Interviewer: What is the target, and where does the binder sit on it?

Designer: It is a DUF3226 domain-containing protein from Vibrio, possibly just one domain of it. The binder, a nanobody, covers a mostly helical patch of small and polar side chains, with several charged ones nearby. Every structure and outcome here comes from a prediction model, so real binding may differ.

Interviewer: The target sequence is: MNKLMLVEGKDEVGFFKEFLRKKNIEGIRIREVGGKDKIKSELKVVLQERGIEDLETLIVVQDADNSKASALQSLKATFSNLGLPVPDSDLEFRKNGKHPFKCGFYIMPGVDEQGMLEDLLLSSCTQETVKEEAIKYIERIEELSNERNDVKKPRNMAKAKLHAYLSGLEKHKPNIGLAVKASCFNLDSNKFDGLTTFLNDA

The starting nanobody, numbered sequentially rather than by an antibody scheme, is: QVQLQESGGGLVEAGGSLRLSCLGSGLISSLFFMGWFRQAPGKEREFVASINDKEDYINYADSVKGRFTISRDNAKNTVYLQMSSLKPEDTAVYYCAGLDDSNSWVWGQGTQVTVSS

Computed backbone of the complex, before any changes:
Amino acid sequence: MNKLMLVEGKDEVGFFKEFLRKKNIEGIRIREVGGKDKIKSELKVVLQERGIEDLETLIVVQDADNSKASALQSLKATFSNLGLPVPDSDLEFRKNGKHPFKCGFYIMPGVDEQGMLEDLLLSSCTQETVKEEAIKYIERIEELSNERNDVKKPRNMAKAKLHAYLSGLEKHKPNIGLAVKASCFNLDSNKFDGLTTFLNDA
Amino acid sequence: QVQLQESGGGLVEAGGSLRLSCLGSGLISSLFFMGWFRQAPGKEREFVASINDKEDYINYADSVKGRFTISRDNAKNTVYLQMSSLKPEDTAVYYCAGLDDSNSWVWGQGTQVTVSS
């Protein structure tokens, strides 16, 4: 209740809601920002909200995309500009004397230098054969797009692969939150160890 | 719309020095944070140094602390990276970058730095 986590979009809301439930981590509210270009403005809103004096923890989640290094520096620069505590790296908390709360970052997929939520989830699929076929299918479409003018490759390969995986399962999972709830991903994988520890320390 | 162009790269012997410059074609004062990144062949792009608009929050990667100095001159629309005690491991393409209020990086095209042993 006194802990706030900002996430980019609906997929992240769904994932973290179920992740927190499955890990029995309570007291963290999740807020959708609606895009990484809106992180700074949403942080300004948070700092002016009634009840800010009761906040204990503020977390921002962001994709590494093409460079974890640039994602980290963007978050650090933004927090510094707003006078917030600035962690030295992701997965750690920092407090300063100006605010009653500590701040932390999580940069998906975690240890990797590139990627996003879907890459983290693809690394933990419980249906290995279905995952392999989903990846082959999407990579085949990409290959055909290099050979044919009537085929365009998906704009986001990681999302396409994940959705193909979900489409290949016995029962339909229309979103990431329901897929996590239905154990389509192994949340006990070591890929989640850093995140689990980080959120338990929130 | 700010565009960034690096200069000052080249070949230098180990232990030597270079000064990189990053000239903006628009107001770099609109970029509240500016910095340098580098990428060696076959490696991920990594952070080198950054400086905020007030010049009172400056960061360096551990690998360059004590050897590199970042500075900015908004009147000249330029950011500098003074590199000294250069090592072969510093060989990379160096990119200038700026961060705007929309949380987006603006990138230069890069300049090659080669440090021979």

How do they meet?

Designer: The nanobody's three binding loops, CDR1 to CDR3, and some framework aromatics lie along the target helix spanning A69 to N81. CDR3 also reaches the target's K36 and K40. Each round mutates the best design so far, called the parent.

Interviewer: Round one makes F33T and Y57R in the nanobody. What happens?

Designer: F33 in CDR1 rests against the target's A77, and Y57 in CDR2 against its S80. The pair comes out far behind in the prediction and is dropped. The model cannot place it reliably, perhaps because two aromatic contacts go at once.

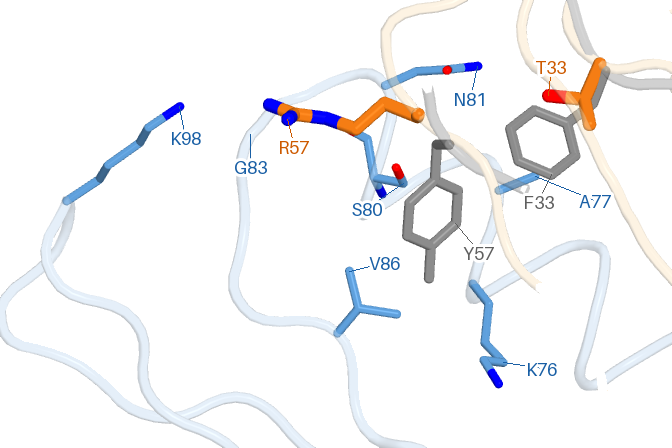
F33T and Y57R near target A77 and S80, with old side chains gray, new ones orange and target residues blue. Dashes in these pictures mark polar contacts in a single prediction; the text counts only contacts that most of the models share.

Interviewer: What about F32S?

Designer: F32, in CDR1, lies across the target's A77, T78 and N81. Serine falls far behind, with no dependable placement, so the parent stays. Such a small side chain probably leaves that stretch of helix uncovered.

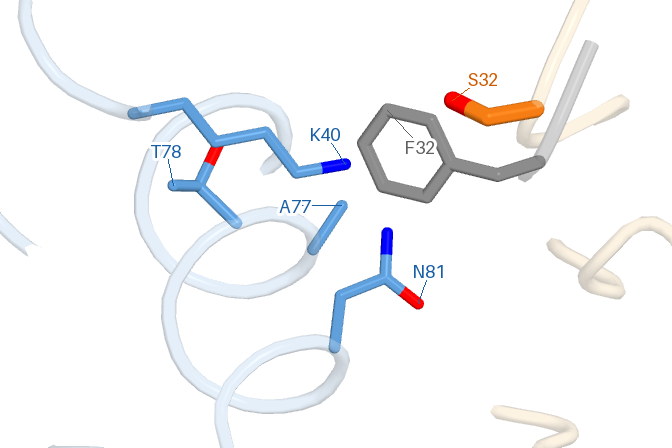
F32S beside target A77, T78 and N81.

Interviewer: Round three combines E55G and S102K. How does it fare?

Designer: E55 in CDR2 has no lasting target contact, and S102 in CDR3 grazes the target's D37. This design comes out ahead and becomes the parent. G55 makes no lasting contact either, while K102 brushes the target's K36 and D37. A positive charge near D37 may help, but neither mutation can be credited separately.

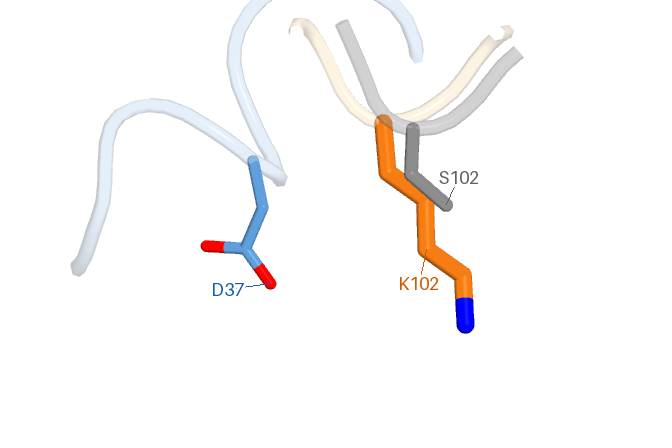
S102K beside target D37.

Interviewer: And K102S together with S104R?

Designer: K102 has those light contacts, and its CDR3 neighbour S104 has no consistent ones. The variant lands behind the parent and is set aside. S102 still brushes the same residues, and R104 finds no partner. Moving the positive charge away from the target's D37 could be the cost, though arginine may carry its own.

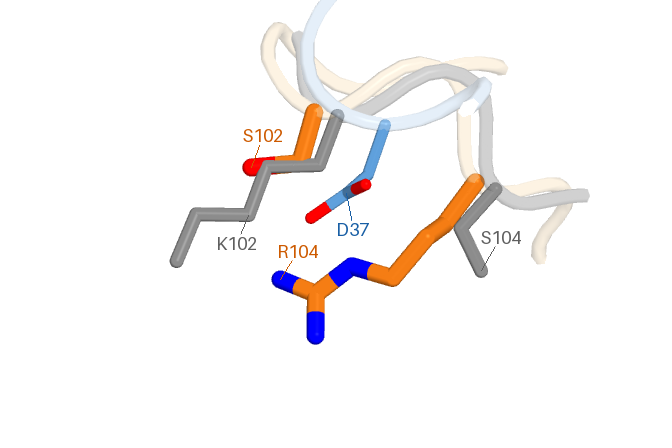
K102S and S104R with target D37.

Interviewer: What does S30E do in round five?

Designer: S30 is in CDR1, without a stable contact to the target. Glutamate comes out behind in the prediction, so serine stays. E30 makes no stable contact either, and the contacts don't explain the result.

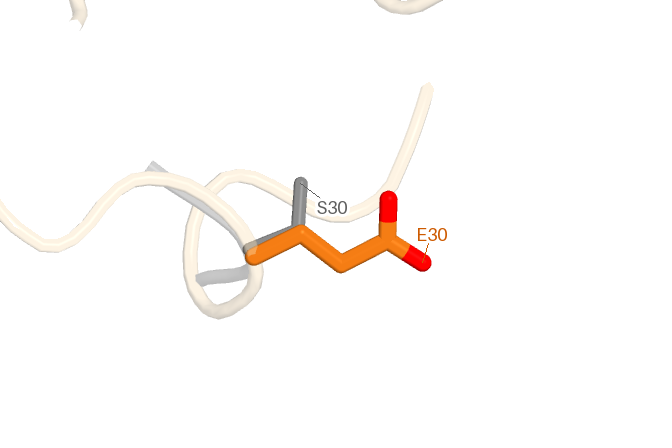
S30E, with no target residue close enough to be drawn.

Interviewer: How about F33N?

Designer: It replaces the ring lying against the target's A77. The prediction puts it ahead, making it the new parent. N33 still meets A77, and in CDR3, D101 now nestles against the target's K40 and K102 against its D37. The smaller residue may let the loops settle a little differently.

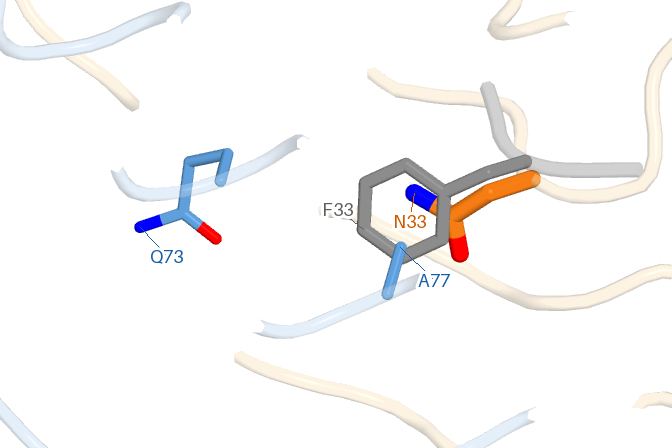
F33N beside target Q73 and A77.

Interviewer: Round seven takes Y57R alone. Where does that land?

Designer: The tyrosine leans on the target's S80. Arginine comes out behind and is not kept. It does hydrogen-bond to S80's side chain and backbone, but D101 loses its close fit against the target's K40, and N103 its hydrogen bond to the backbone of the target's K36. New bonds in one loop seem to be paid for in another.

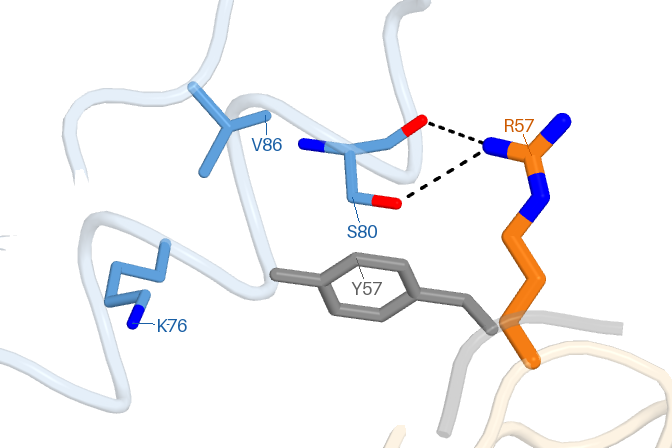
Y57R near target K76, S80 and V86.

Interviewer: Next come L99I and N103F, both in CDR3. What do those positions touch?

Designer: L99 sits against the target's S74, while N103 hydrogen-bonds to its Q62, S74 and K36 backbone. The variant finishes far behind and is discarded, with no trustworthy arrangement predicted. Phenylalanine is bulkier and cannot make those bonds, a likely cause, although isoleucine's different branching could contribute.

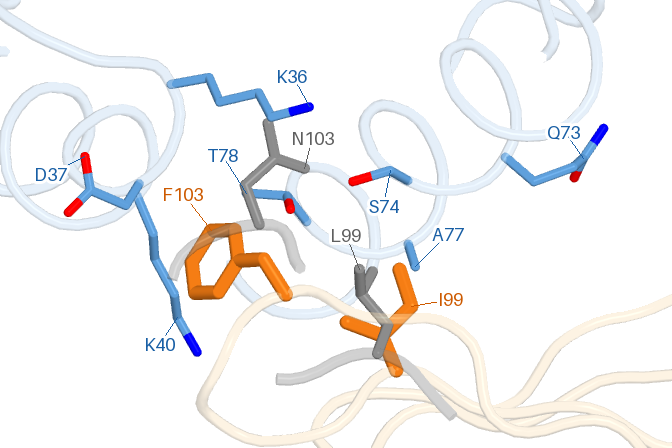
L99I and N103F among target K36, K40, S74 and T78.

Interviewer: S30E returns in round nine, on the parent carrying N33. What is the result?

Designer: S30 again has no regular partner on the target. This time the mutation comes out about level, and the parent stands. E30 gains no contact, so the interface doesn't show why the two rounds differ.

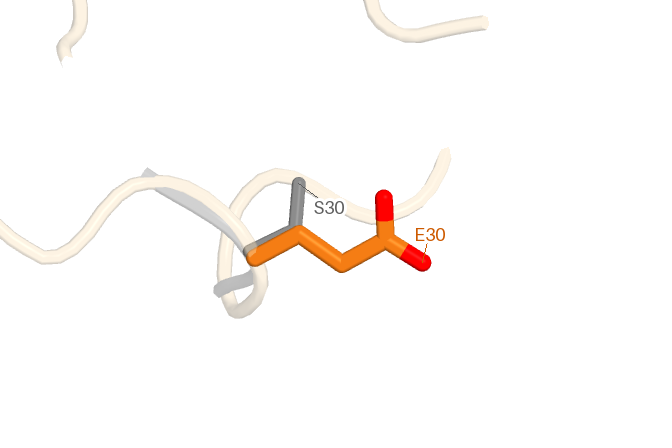
S30E, with no target residue within drawing distance.

Interviewer: What happens with F32L?

Designer: The ring covers the target's A77, T78 and N81. Leucine comes out far behind, so F32 remains. L32 reaches A77 and N81 but misses T78, and D101 loses both its snug contact and its salt bridge with the target's K40. Taken with serine, this suggests the position needs the ring's broad surface, which a smaller hydrophobic residue cannot supply.

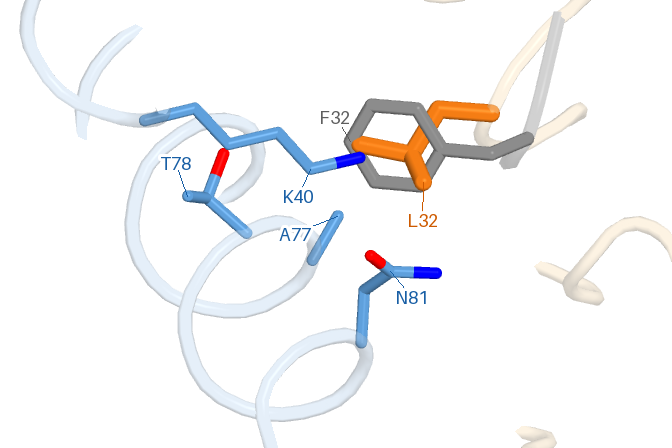
F32L with target K40, A77, T78 and N81.

Interviewer: Round eleven brings S30E, N33F, S50G and N59R together. How do they do?

Designer: S30 has no persistent contact, and N33 meets the target's A77. In CDR2, S50 skims the target's Q73, and N59 its Q73 and K76. The combination comes out ahead in the prediction, and all four pass into the parent. F33 keeps the A77 contact, E30 and G50 have no persistent partners, and R59 sits close to the target's K76.

Interviewer: Aren't those both positive?

Designer: Yes, and they would ordinarily repel, so the contacts don't account for the gain. Glycine might make room for the restored ring, but that is speculation, and no single mutation gets the credit.

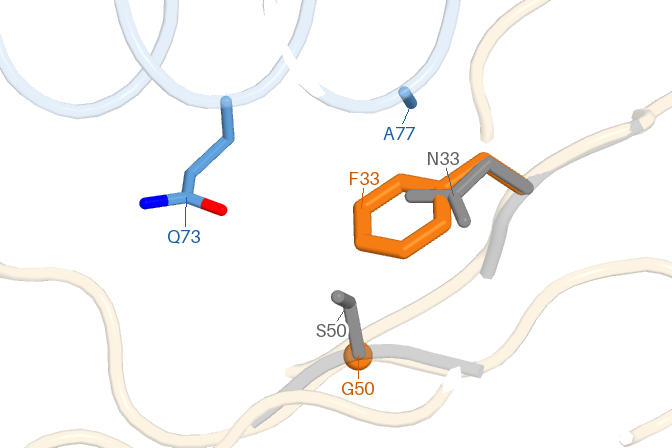
N33F and S50G near target Q73 and A77.

Interviewer: What about Y57K?

Designer: Tyrosine is still resting on the target's S80. Lysine drops far behind, leaving the parent unchanged, and the model finds no convincing way to dock it. As with arginine, a flexible positive chain seems a poor substitute for the ring, perhaps more so with the nanobody's R59 and the target's K76 nearby.

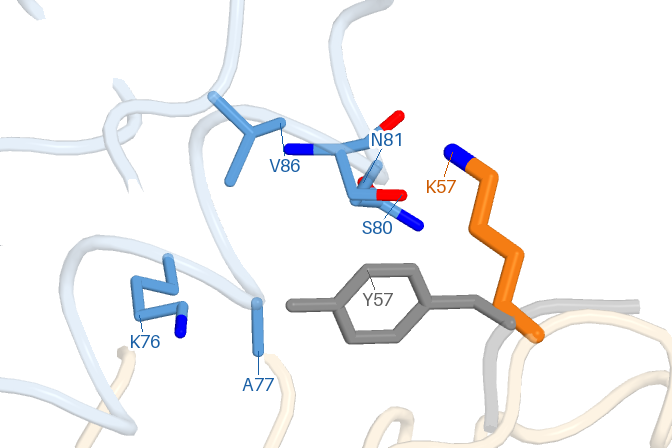
Y57K laid onto the parent's pose, near target K76, S80 and N81.

Interviewer: Round thirteen has F33R, Y57S, L99V and D101E. What comes of it?

Designer: F33, Y57 and L99 contact the target's A77, S80 and S74 respectively, and D101 forms the salt bridge to its K40. The set comes out far behind and goes no further. Its placement is uncertain, plausibly because several contacts along one helix are disturbed together.

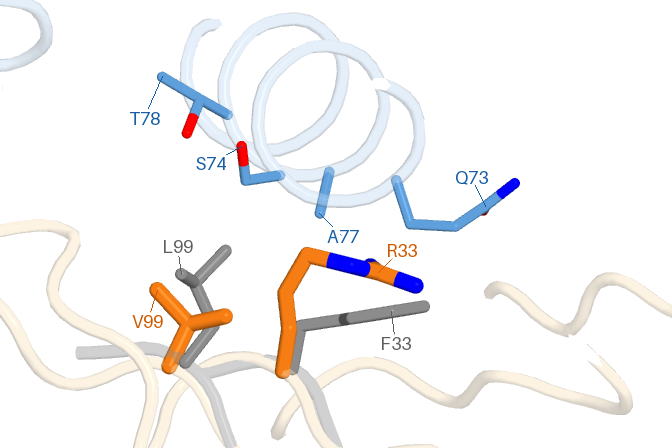
F33R and L99V laid onto the parent's pose, by target Q73, S74 and A77.

Interviewer: And Y57W, L99V, D101V and K102F?

Designer: In that order, the old residues meet the target's S80, S74, K40 and D37. The prediction leaves this variant far behind, and the parent holds. No reliable complex emerges. Hydrophobic residues would leave K40 and D37 without their opposite charges, which may be the reason. Tryptophan cannot be judged separately here.

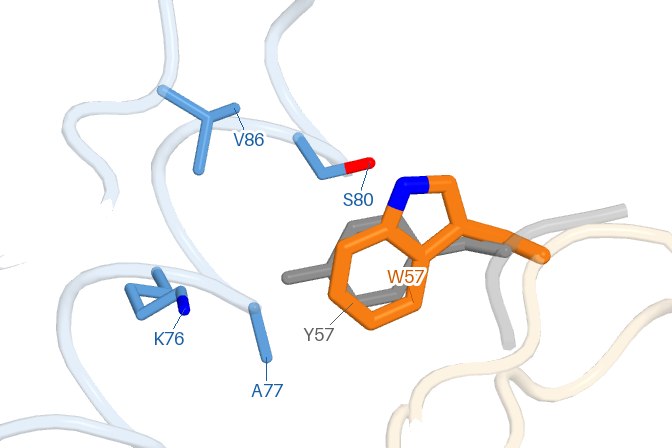
Y57W laid onto the parent's pose, near target K76, A77 and S80.

Interviewer: Round fifteen makes F32K, Y57S, D101L and K102N. How does that compare?

Designer: F32 and Y57 cover the target helix between A77 and N81, while D101 and K102 face the target's K40 and D37. It ends far behind, without a settled position on the target, and is dropped. Losing F32 might be enough, judging by the single mutations there, but the other changes could add to it.

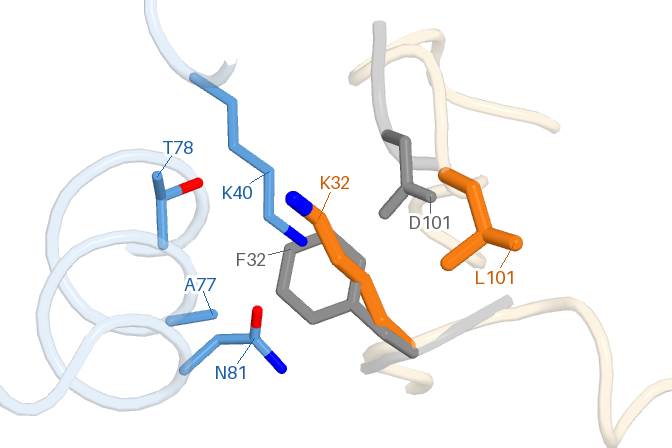
F32K and D101L laid onto the parent's pose, with target K40, A77, T78 and N81.

Interviewer: What does F33Y change?

Designer: F33 lies against the target's A77. Tyrosine comes out roughly even with the parent, which keeps phenylalanine. Y33 makes the same contact, so the added hydroxyl appears to be tolerated without contributing much.

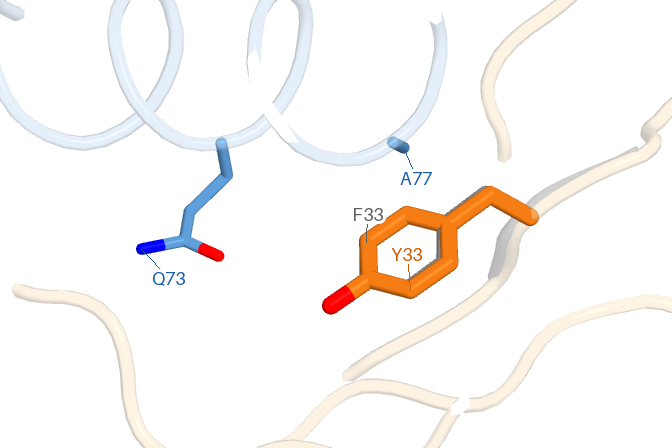
F33Y beside target Q73 and A77.

Interviewer: And D101E by itself?

Designer: D101 pairs with the target's K40. The prediction is essentially a tie, and aspartate stays. E101 preserves the salt bridge and also lies against the lysine, suggesting that the negative charge matters more than the exact length.

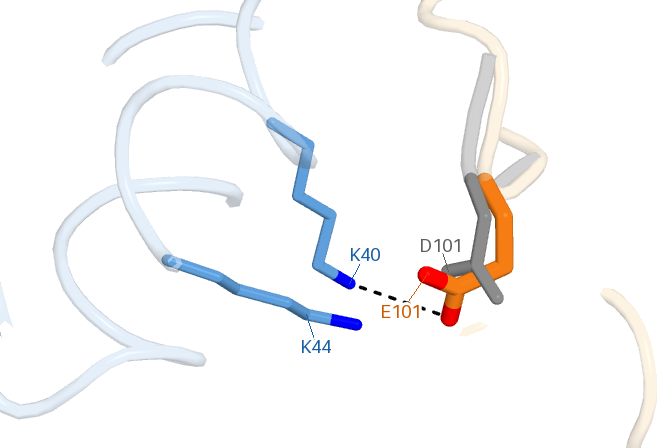
D101E with target K40 and K44.

Interviewer: Round eighteen combines F32N, F33K, Y57R and K102Y. What is predicted?

Designer: The three aromatics together cover the target's A77, T78, S80 and N81, and K102 touches its D37. This variant comes out far behind and is not adopted. The model gives it no clear placement, probably because so much ring surface is removed from the helix, though the individual effects can't be separated.

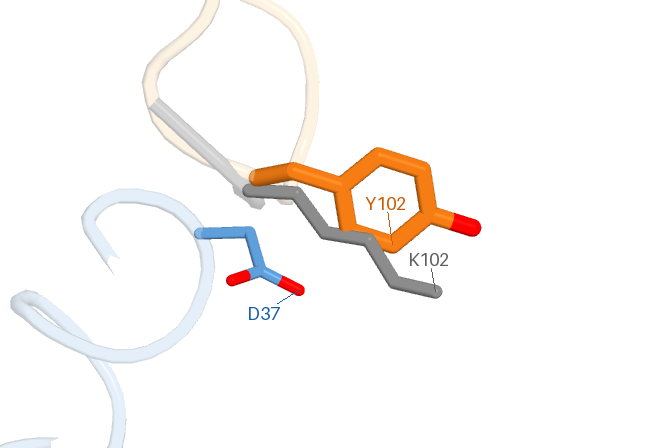
K102Y laid onto the parent's pose, beside target D37.

Interviewer: Which design is best overall?

Designer: The one from round eleven, which carries S30E, S50G, E55G, N59R and S102K relative to the start. It comes out far ahead of the starting nanobody, with a confidently predicted interface.

Its sequence is: QVQLQESGGGLVEAGGSLRLSCLGSGLISELFFMGWFRQAPGKEREFVAGINDKGDYIRYADSVKGRFTISRDNAKNTVYLQMSSLKPEDTAVYYCAGLDDKNSWVWGQGTQVTVSS

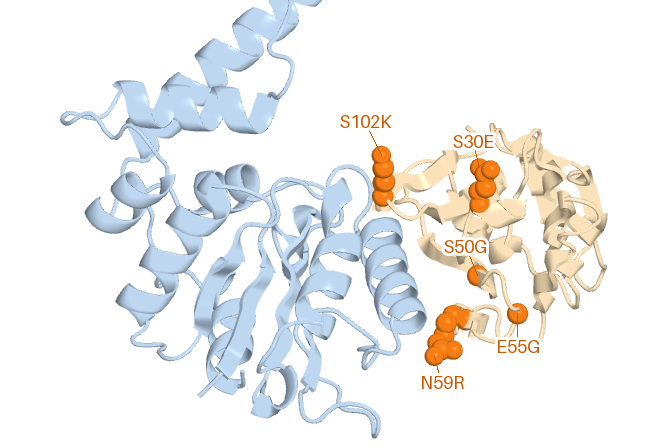
The whole final complex, with the target pale blue, the binder pale orange and side chains that differ from the start as orange spheres.

Interviewer: So what does this target want from a binder?

Designer: The predictions favor aromatic cover along its helix, most clearly F32 over the target's A77, T78 and N81, and Y57 against its S80. Nanobody position 33 is more permissive, accepting phenylalanine, tyrosine or asparagine. The nanobody's F37, F47, W105 and W107 cover the target's A69 to S74 region, and its E44 meets the target's E113 and Q114, but none of these is mutated, so their importance is untested.

In CDR3, the predictions favor complementary polar chemistry: aspartate or glutamate at 101 facing the target's K40, probably lysine at 102 beside its D37, and hydrogen bonds from N103, with L99 against the target's S74. The evidence for 99, 102 and 103 comes only from combined mutations.

They disfavor shrinking F32, putting a positive chain at 57, and replacing several contact residues at once. The predicted gains come from changes around the edge of the interface, with its central contacts kept in place.